Engineer: The target is a bacterial MEKHLA domain-containing protein: MPCVDAAWIRRLLDSHAMWLKQELIDRSGSIEAQSERLFLAPFVVASHLDSADPIFNYGNRQALDLWEMSWEGFTATPSRLTAEPALRGERARMLRQVTSRGYVADYRGVRISGTGRRFLVQHATVWNVLDEDGSRLGQAVAFSDWTPLAPLP
The starting minibinder is: QNVDFENITEEEYKEAMDLYENMFSFLPQGGDGGGDDDGDVSFEEFVYGMFNILKIRTKRRKIAFLRALLKYGDYSDKEKEELRKMLREVEQ

A model of the two together, with the target as the first chain:
């Protein structure tokens, strides 16, 4: 299990509970126990910090398996390089929702793994990760609904 | 802090909006579908959300950003009217 900033894990989980009114995982035990529980969760979790070109700063085991990357590779990869461009105006609606409400629960998008496999993510929850003062630090995603796609021509 | 924010250039506005949008890398990129913003979110709540995300906290910066949205943004007449209302409220 990779060494992960305990403060980030706490913020990710606390922000999820705040925005969605629901815990992403069981919060019992130490932050180290919660961090292990999140890493081994049976659904995908990934996140990044805010920047002009956000690079992943966390992916749990399911995320690393799906993106087909090591921890070191994943956390050196700009998120945009694993995404296909959107075709329609769903971005504008979701952007307004996440900007004002702090989350959306119906994200869908096509992602590209480290080996070039395409997969469609559906019904994903996306939420703003906040510091203790309420300032946005980054964004996280969680999902279990994805489908492999055929290679592009 | 002592910079004149009343005159944000179009280039500065576009750079700020690009930065803002890039912070949401888990949303679909690109595409212009003429999206409908009639969900549960008012336009005013959206603008306040942008203030929070872009860390626009002072009165002076809020005025400058609202003026830039009016001048350079691609908003409907109704949305522009709401921006003018918000600008008047901040200026009080």
């Amino acid at each position: 299990m990779p060494c992960v900033d305990a403060a980030w894990i706490r913020r990710l989980l606390d922000s999820h509970a705040m925005w969605l009114k629901q815990e992403l995982i069981d919060r019992s035990g130490s932050i180290e126990a919660q961090s292990e529980r999140l890493f081994l969760a049976p659904f995908v979790v990934a996140s990044h910090l805010d920047s002009a070109d956000p690079i992943f700063n966390y992916g749990n085991r399911q995320a690393l398996d799906l993106w087909e990357m090591s921890w070191e590779g994943f956390t050196a990869t700009p998120s945009r390089l694993t995404a296909e461009p959107a075709l329609r105006g769903e971005r504008a609606r979701m952007l307004r929702q996440v900007t004002s409400r702090g989350y959306v629960a119906d994200y869908r998008g096509v992602r590209i793994s480290g080996t070039g496999r395409r997969f469609l993510v559906q019904h994903a929850t996306v939420w703003n990760v906040l510091d203790e003062d309420g300032s946005r630090l980054g964004q996280a995603v969680a999902f279990s609904d994805w489908t492999p796609l055929a290679p592009l021509p | 802090q002592n910079v004149d924010f009343e005159n944000i250039t179009e280039e500065e506005y576009k750079e700020a909006m690009d930065l803002y949008e890039n912070m949401f890398s888990f949303l679909p990129q690109g595409g212009d579908g003429g999206g409908d913003d009639d969900g549960d979110v008012s336009f005013e709540e959206f603008v306040y959300g942008m203030f929070n995300i872009l860390k626009i906290r002072t009165k002076r910066r809020k005025i400058a950003f609202l003026r830039a949205l009016l001048k350079y943004g691609d908003y409907s007449d109704k949305e522009k009217e709401e921006l003018r209302k918000m600008l008047r409220e901040v200026e009080q």

Analyst: Every structure and binding effect here is a computer prediction, not a measurement.

Engineer: What happens with tyrosine 20 to arginine and glutamate 21 to phenylalanine, in the binder's first helix?

Analyst: Predicted affinity falls. Tyr20 lies against the target's Leu95 and Thr99 and hydrogen-bonds to the latter, whereas arginine finds no lasting partner. Phe21 preserves glutamate's contacts, so the lost tyrosine is the likelier cause.

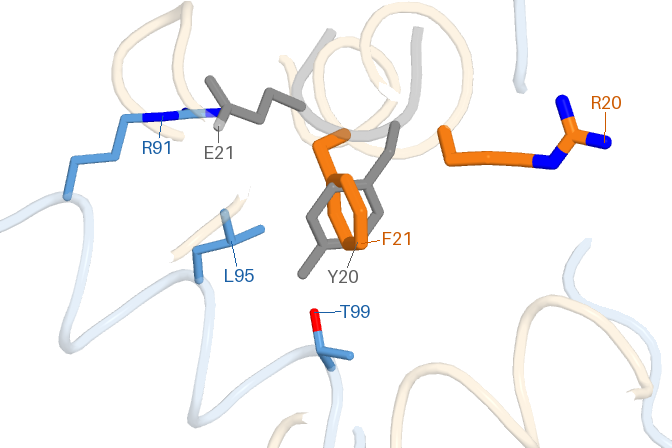
Positions 20 and 21 change to arginine and phenylalanine (old side chains gray, new orange) beside target Arg91, Leu95 and Thr99 (blue). The close-ups each come from a single predicted structure, whose polar contacts are dashed; the description keeps to bonds found in a majority of the models.

Engineer: Back on the starting design, what about asparagine 22 to aspartate with glutamate 79 to leucine?

Analyst: Predicted affinity falls sharply, and no reliable complex emerges. Aspartate cannot donate Asn22's hydrogen bond to the backbone of target Ala52, and leucine cannot form Glu79's salt bridge with target Arg96. Either loss could matter.

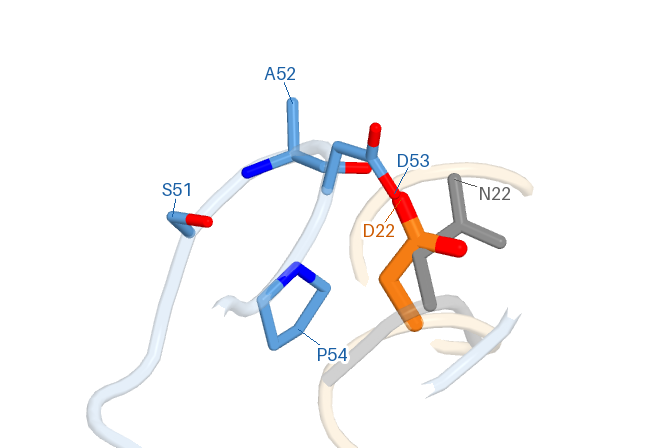
Asparagine 22 to aspartate, overlaid on the earlier pose near target Ala52 and Asp53.

Engineer: And phenylalanine 26 to glutamate, proline 28 to valine and valine 41 to isoleucine, all in loops?

Analyst: Predicted affinity falls. Phe26 nestles among target residues including His48, Phe56, Val126 and Val141, a largely nonpolar site that probably suits a charge poorly. Glutamate loses that packing, and the binder shifts. Val28 retains only Pro28's contact with target Tyr107, while Ile41 keeps valine's partners.

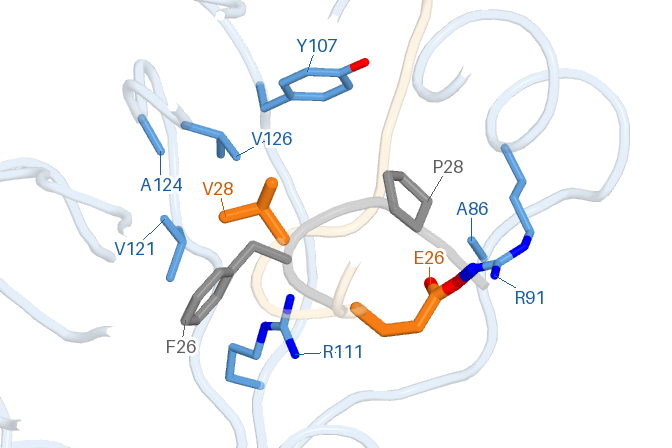
Phenylalanine 26 to glutamate and proline 28 to valine, with target Tyr107, Arg111 and Val126.

Engineer: How about serine 25 to tyrosine, proline 28 to leucine and lysine 55 to tryptophan?

Analyst: There is a steep fall in predicted affinity, and the binder's placement becomes uncertain. Ser25 hydrogen-bonds to target His48 and Ser79, Pro28 rests on target Met94, and Lys55 bonds to target Arg136's backbone. Bulkier replacements may disturb any of these.

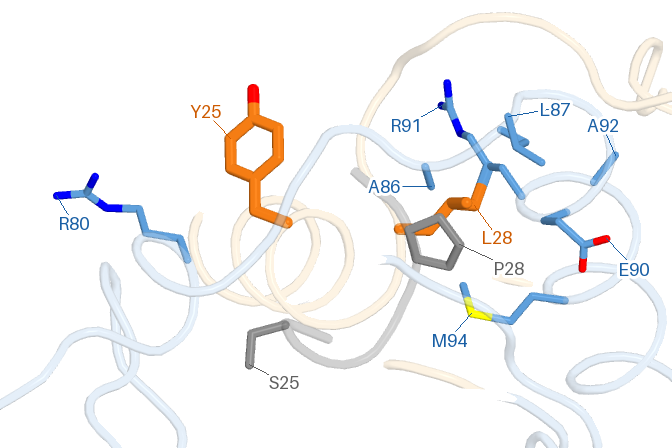
Serine 25 to tyrosine and proline 28 to leucine, with target Ala86, Arg91 and Met94.

Engineer: What of tyrosine 20 to leucine, aspartate 36 to tyrosine and glycine 49 to serine?

Analyst: Predicted affinity falls a long way, with no dependable pose. Leucine lacks the hydroxyl that tyrosine offers target Thr99. Asp36 has no steady partner and Gly49 only grazes that threonine, though changing them could affect the binder's shape.

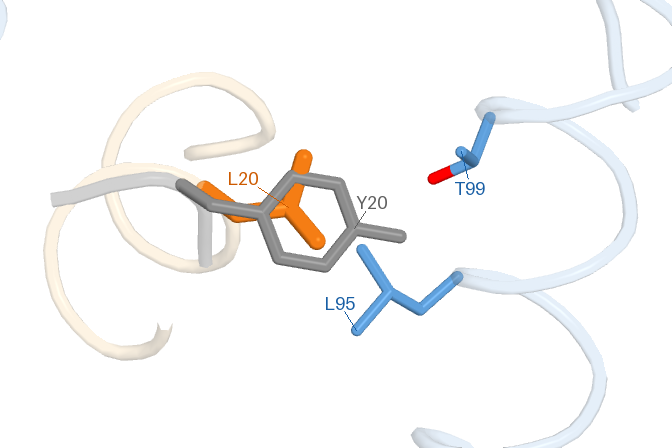
Tyrosine 20 to leucine, beside target Leu95 and Thr99.

Engineer: Next, phenylalanine 24 to leucine and phenylalanine 26 to tyrosine?

Analyst: Conservative as they look, predicted affinity falls heavily, and the complex is unresolved. Leucine may cover target Leu95, Val98 and Arg136 less well than Phe24 does, and tyrosine brings a hydroxyl into Phe26's mostly nonpolar site.

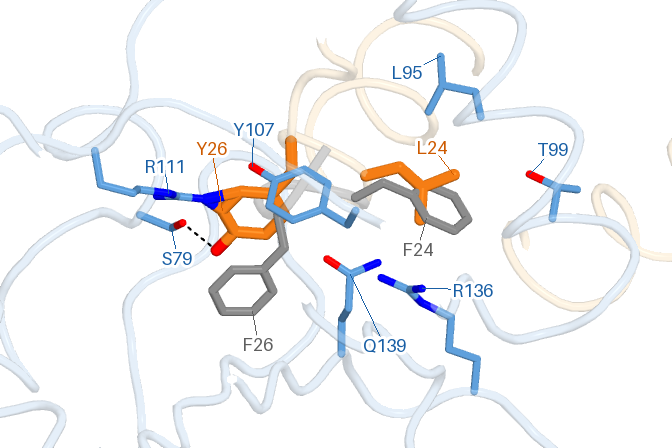
Phenylalanine 24 to leucine and phenylalanine 26 to tyrosine, with target Leu95, Arg111, Arg136 and Gln139.

Engineer: And phenylalanine 26 to tyrosine paired with asparagine 22 to valine?

Analyst: Again predicted affinity falls sharply, without a trustworthy pose. Valine cannot make Asn22's side-chain bond to target Ala52. Tyr26 is common to this variant and the previous one, suggesting its hydroxyl is unwelcome, but it is not tested alone.

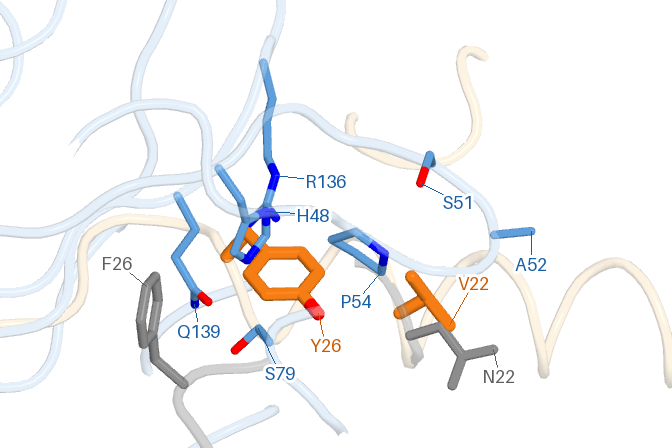
Phenylalanine 26 to tyrosine and asparagine 22 to valine, overlaid on the earlier pose near target His48, Ala52 and Gln139.

Engineer: What follows from leucine 27 to lysine, aspartate 40 to asparagine and phenylalanine 46 to methionine?

Analyst: A large fall in predicted affinity, and no clear binding position. Lysine puts a charge where Leu27 meets the target's nonpolar Met94 and Leu95. Asparagine removes the charge Asp40 pairs with target Arg101, and methionine replaces a ring lying on target Arg96 and Thr99.

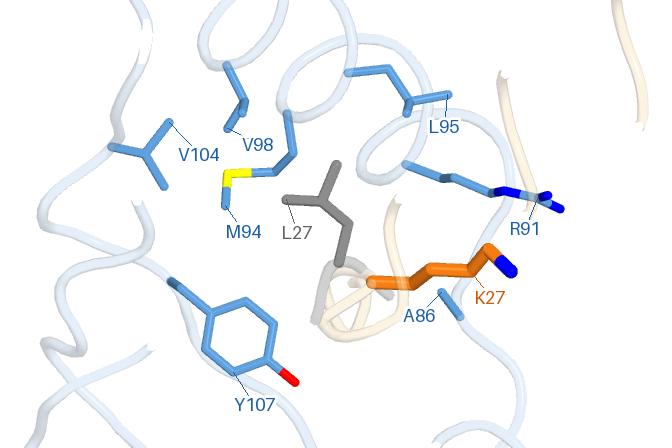
Leucine 27 to lysine, with target Arg91, Met94 and Leu95.

Engineer: In the second helix, how do phenylalanine 46 to serine and isoleucine 53 to lysine fare?

Analyst: Predicted affinity falls substantially, leaving the pose in doubt. Both original side chains press against target Thr99. A small polar residue and a charged one probably cannot replace that nonpolar cover.

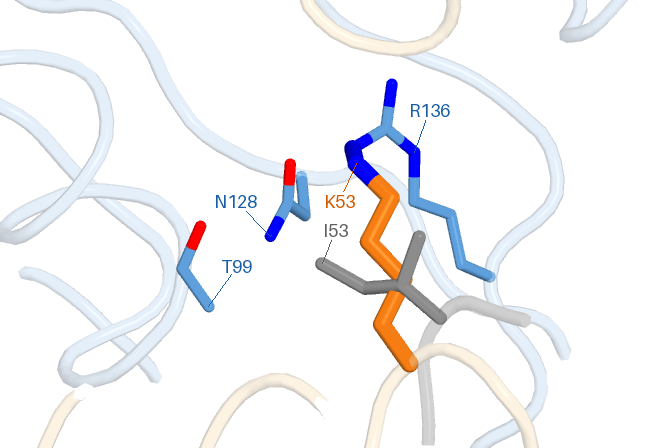
Isoleucine 53 to lysine, near target Thr99, Asn128 and Arg136.

Engineer: What about phenylalanine 46 to leucine with glycine 49 to leucine?

Analyst: Here too predicted affinity falls steeply, with no convincing complex. Leu46 stays nonpolar, so the ring's shape may matter against target Arg96 and Thr99. Alternatively, Leu49 may crowd the spot where glycine skims that threonine.

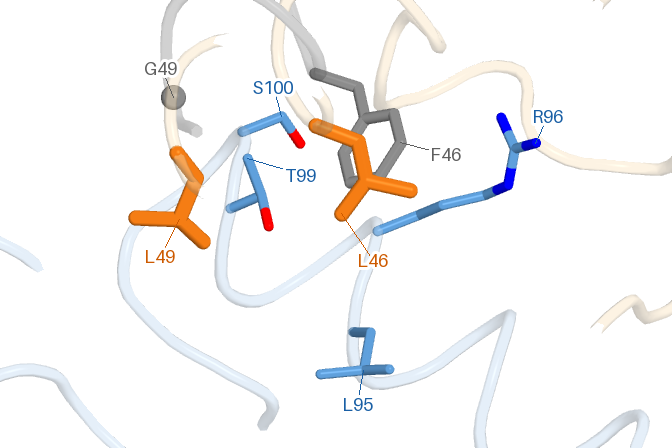
Phenylalanine 46 and glycine 49, each changed to leucine, facing target Arg96 and Thr99.

Engineer: And glutamate 21 to alanine with aspartate 40 to asparagine?

Analyst: Predicted affinity falls. Ala21 keeps the backbone bond to target Arg91 but no longer reaches target Leu95. Asn40 has a backbone bond to target Arg101 in place of the salt bridge. The pose survives, so Asn40 alone is unlikely to explain its earlier loss alongside Lys27 and Met46.

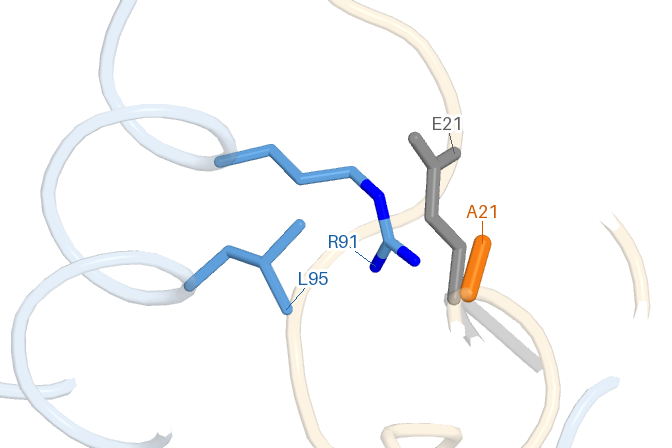
Glutamate 21 to alanine, beside target Arg91 and Leu95.

Engineer: How does tyrosine 20 to asparagine with glycine 35 to threonine do?

Analyst: Predicted affinity falls a great deal. Asparagine only brushes target Leu95 and Thr99, probably being too short to replace tyrosine. The binder's Ser25 and Phe26 also lose their backbone bonds to target Gln139. Position 35 has no steady contact either way.

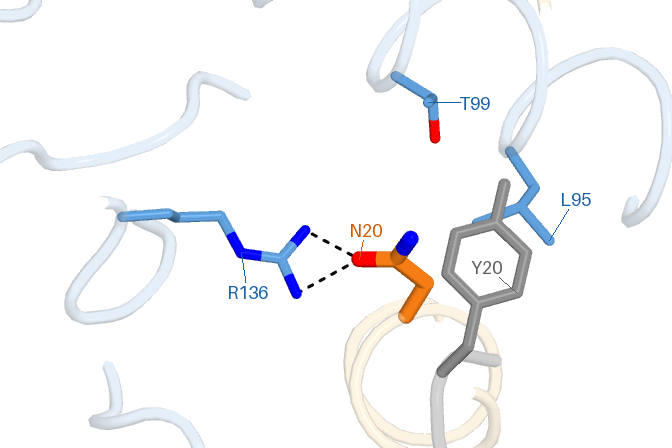
Tyrosine 20 to asparagine, with target Leu95, Thr99 and Arg136.

Engineer: And tyrosine 20 to glutamine with isoleucine 53 to glutamine?

Analyst: The fall in predicted affinity is large. Gln20 holds no lasting contact, Gln53 merely grazes target Thr99 and Arg136, and the same bonds to target Gln139 disappear. Flexible polar side chains seem poor substitutes for the packing around that threonine.

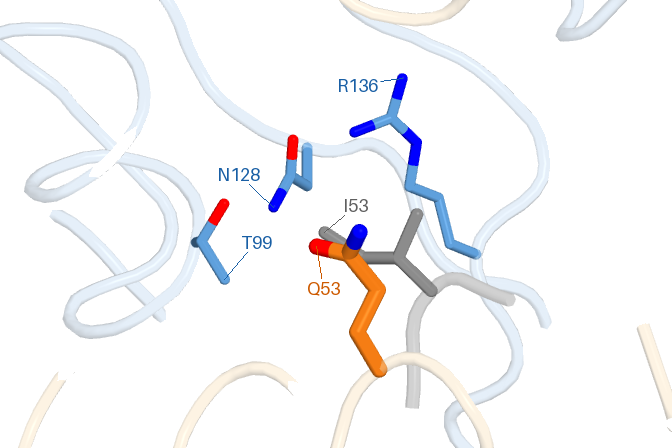
Isoleucine 53 to glutamine, near target Thr99 and Arg136.

Engineer: What about methionine 23 to phenylalanine, serine 25 to phenylalanine and glutamine 29 to proline?

Analyst: Predicted affinity falls. The new rings find extra partners, target Ser51 for Phe23 and target Phe56 for Phe25, but serine's side-chain hydrogen bonds go. The binder's Phe26 loses touch with target His48, and Pro29 loses glutamine's backbone bond to target Ala86. Added packing apparently does not compensate.

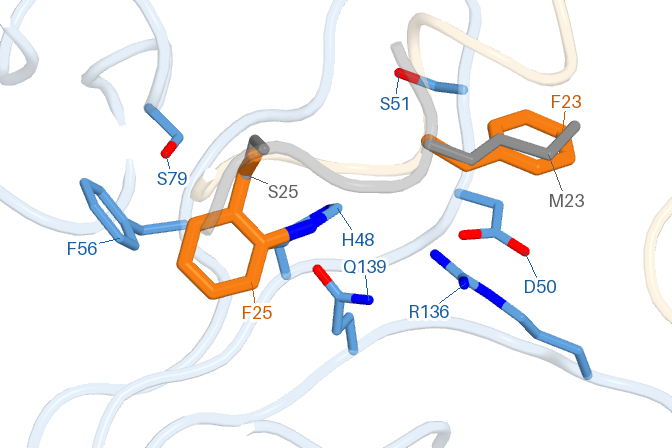
Methionine 23 and serine 25, each changed to phenylalanine, with target His48, Asp50, Phe56 and Ser79.

Engineer: In the glycine-rich loop, what of glycine 31 to glutamate, glycine 33 to aspartate and aspartate 38 to serine?

Analyst: Predicted affinity rises, making this the best design so far. Asp33 rests against target Gly89, which glycine only skimmed, while Glu31 and Ser38 have no steady partners. These contacts explain little. Fewer glycines may stiffen the loop, or added negative charge may suit the arginine-rich target surface.

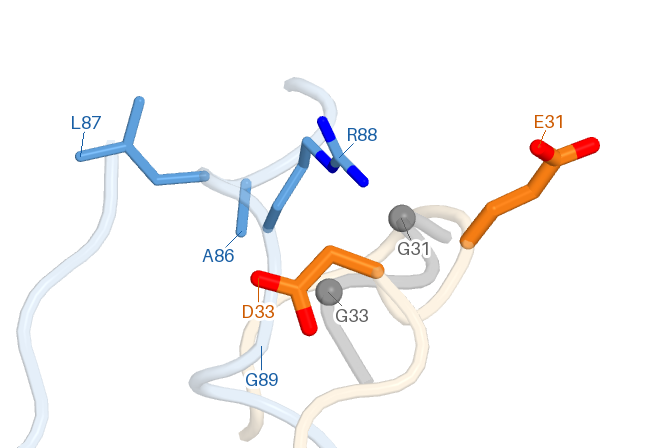
Glycine 31 to glutamate and glycine 33 to aspartate, near target Arg88 and Gly89.

Engineer: Building on that, leucine 19 to asparagine and glutamate 21 to tyrosine?

Analyst: Predicted affinity rises again, and both mutations carry forward. The local contacts don't show why. Asn19 has less contact with target Ala52 than leucine had. Tyr21 keeps the backbone bond to target Arg91, but loses the salt bridge glutamate had formed with it and the packing on target Leu95. Elsewhere, the binder's Glu45 gains a backbone bond to target Ser100, while its Tyr20 stops packing on target Thr99.

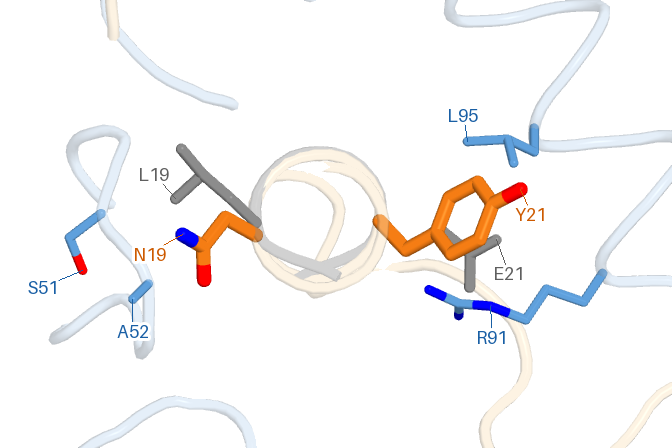
Leucine 19 to asparagine and glutamate 21 to tyrosine, with target Ala52, Arg91 and Leu95.

Engineer: From there, glutamine 29 to glutamate, glutamate 45 to tyrosine and lysine 55 to arginine?

Analyst: Predicted affinity falls sharply against the best design so far. Glu29 loses the backbone bond to target Ala86. Tyr45 gives up the salt bridge to target Arg101 and hardly reaches target Ser100. Arg55 gains a bond to target Arg136's backbone, but the losses seem to outweigh it.

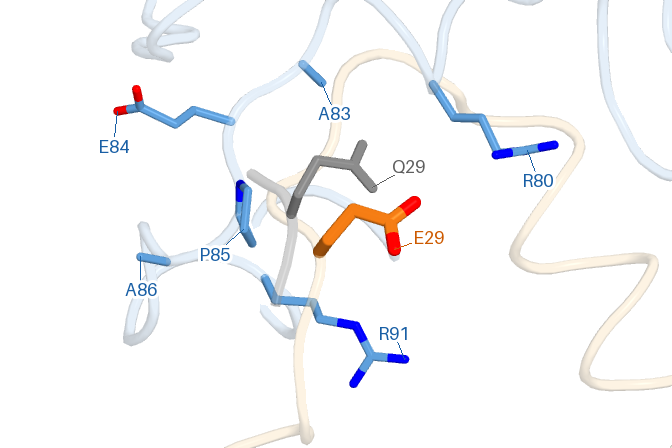
Glutamine 29 to glutamate, near target Pro85 and Ala86.

Engineer: Which design comes out best overall?

Analyst: The one carrying Asn19, Tyr21, Glu31, Asp33 and Ser38, with a confidently modelled interface and predicted affinity far above the start: QNVDFENITEEEYKEAMDNYYNMFSFLPQGEDDGGDDSGDVSFEEFVYGMFNILKIRTKRRKIAFLRALLKYGDYSDKEKEELRKMLREVEQ

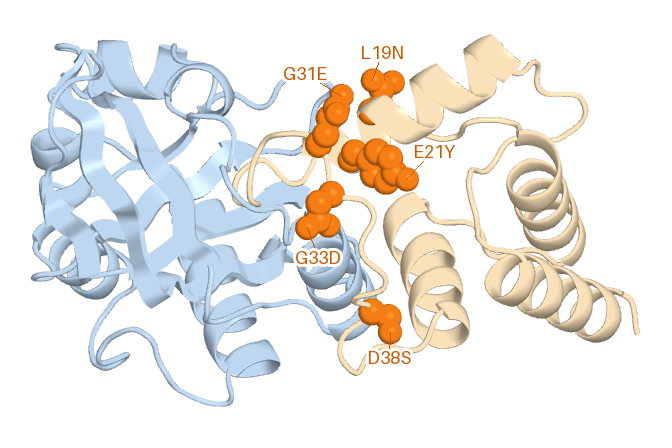
The final complex, with the target pale blue, the binder pale orange and the changed side chains as orange spheres.

Engineer: So what does this target want from a binder?

Analyst: Mutations came in groups, so individual roles are inferred. The predictions favor keeping the binder's central loop: nonpolar Phe24 and Leu27 against target Leu95, small hydrogen-bonding Ser25 beside target His48 and Ser79, Phe26 in the site around target Phe56 and Val141, Pro28 on target Met94, and Gln29's backbone bonded to target Ala86.

They also favor the binder's Tyr20 hydrogen-bonded to target Thr99, with nonpolar Phe46 and Ile53 around it. Acidic side chains at binder positions 40 and 45 pair with target Arg101, and one at 79 with target Arg96.

Predicted gains come at the interface's edges and in the flexible loop. The changes to avoid are putting charged or polar groups in place of the nonpolar anchors, shrinking the aromatic ones, enlarging Ser25 and removing the charges that face target Arg96 and Arg101.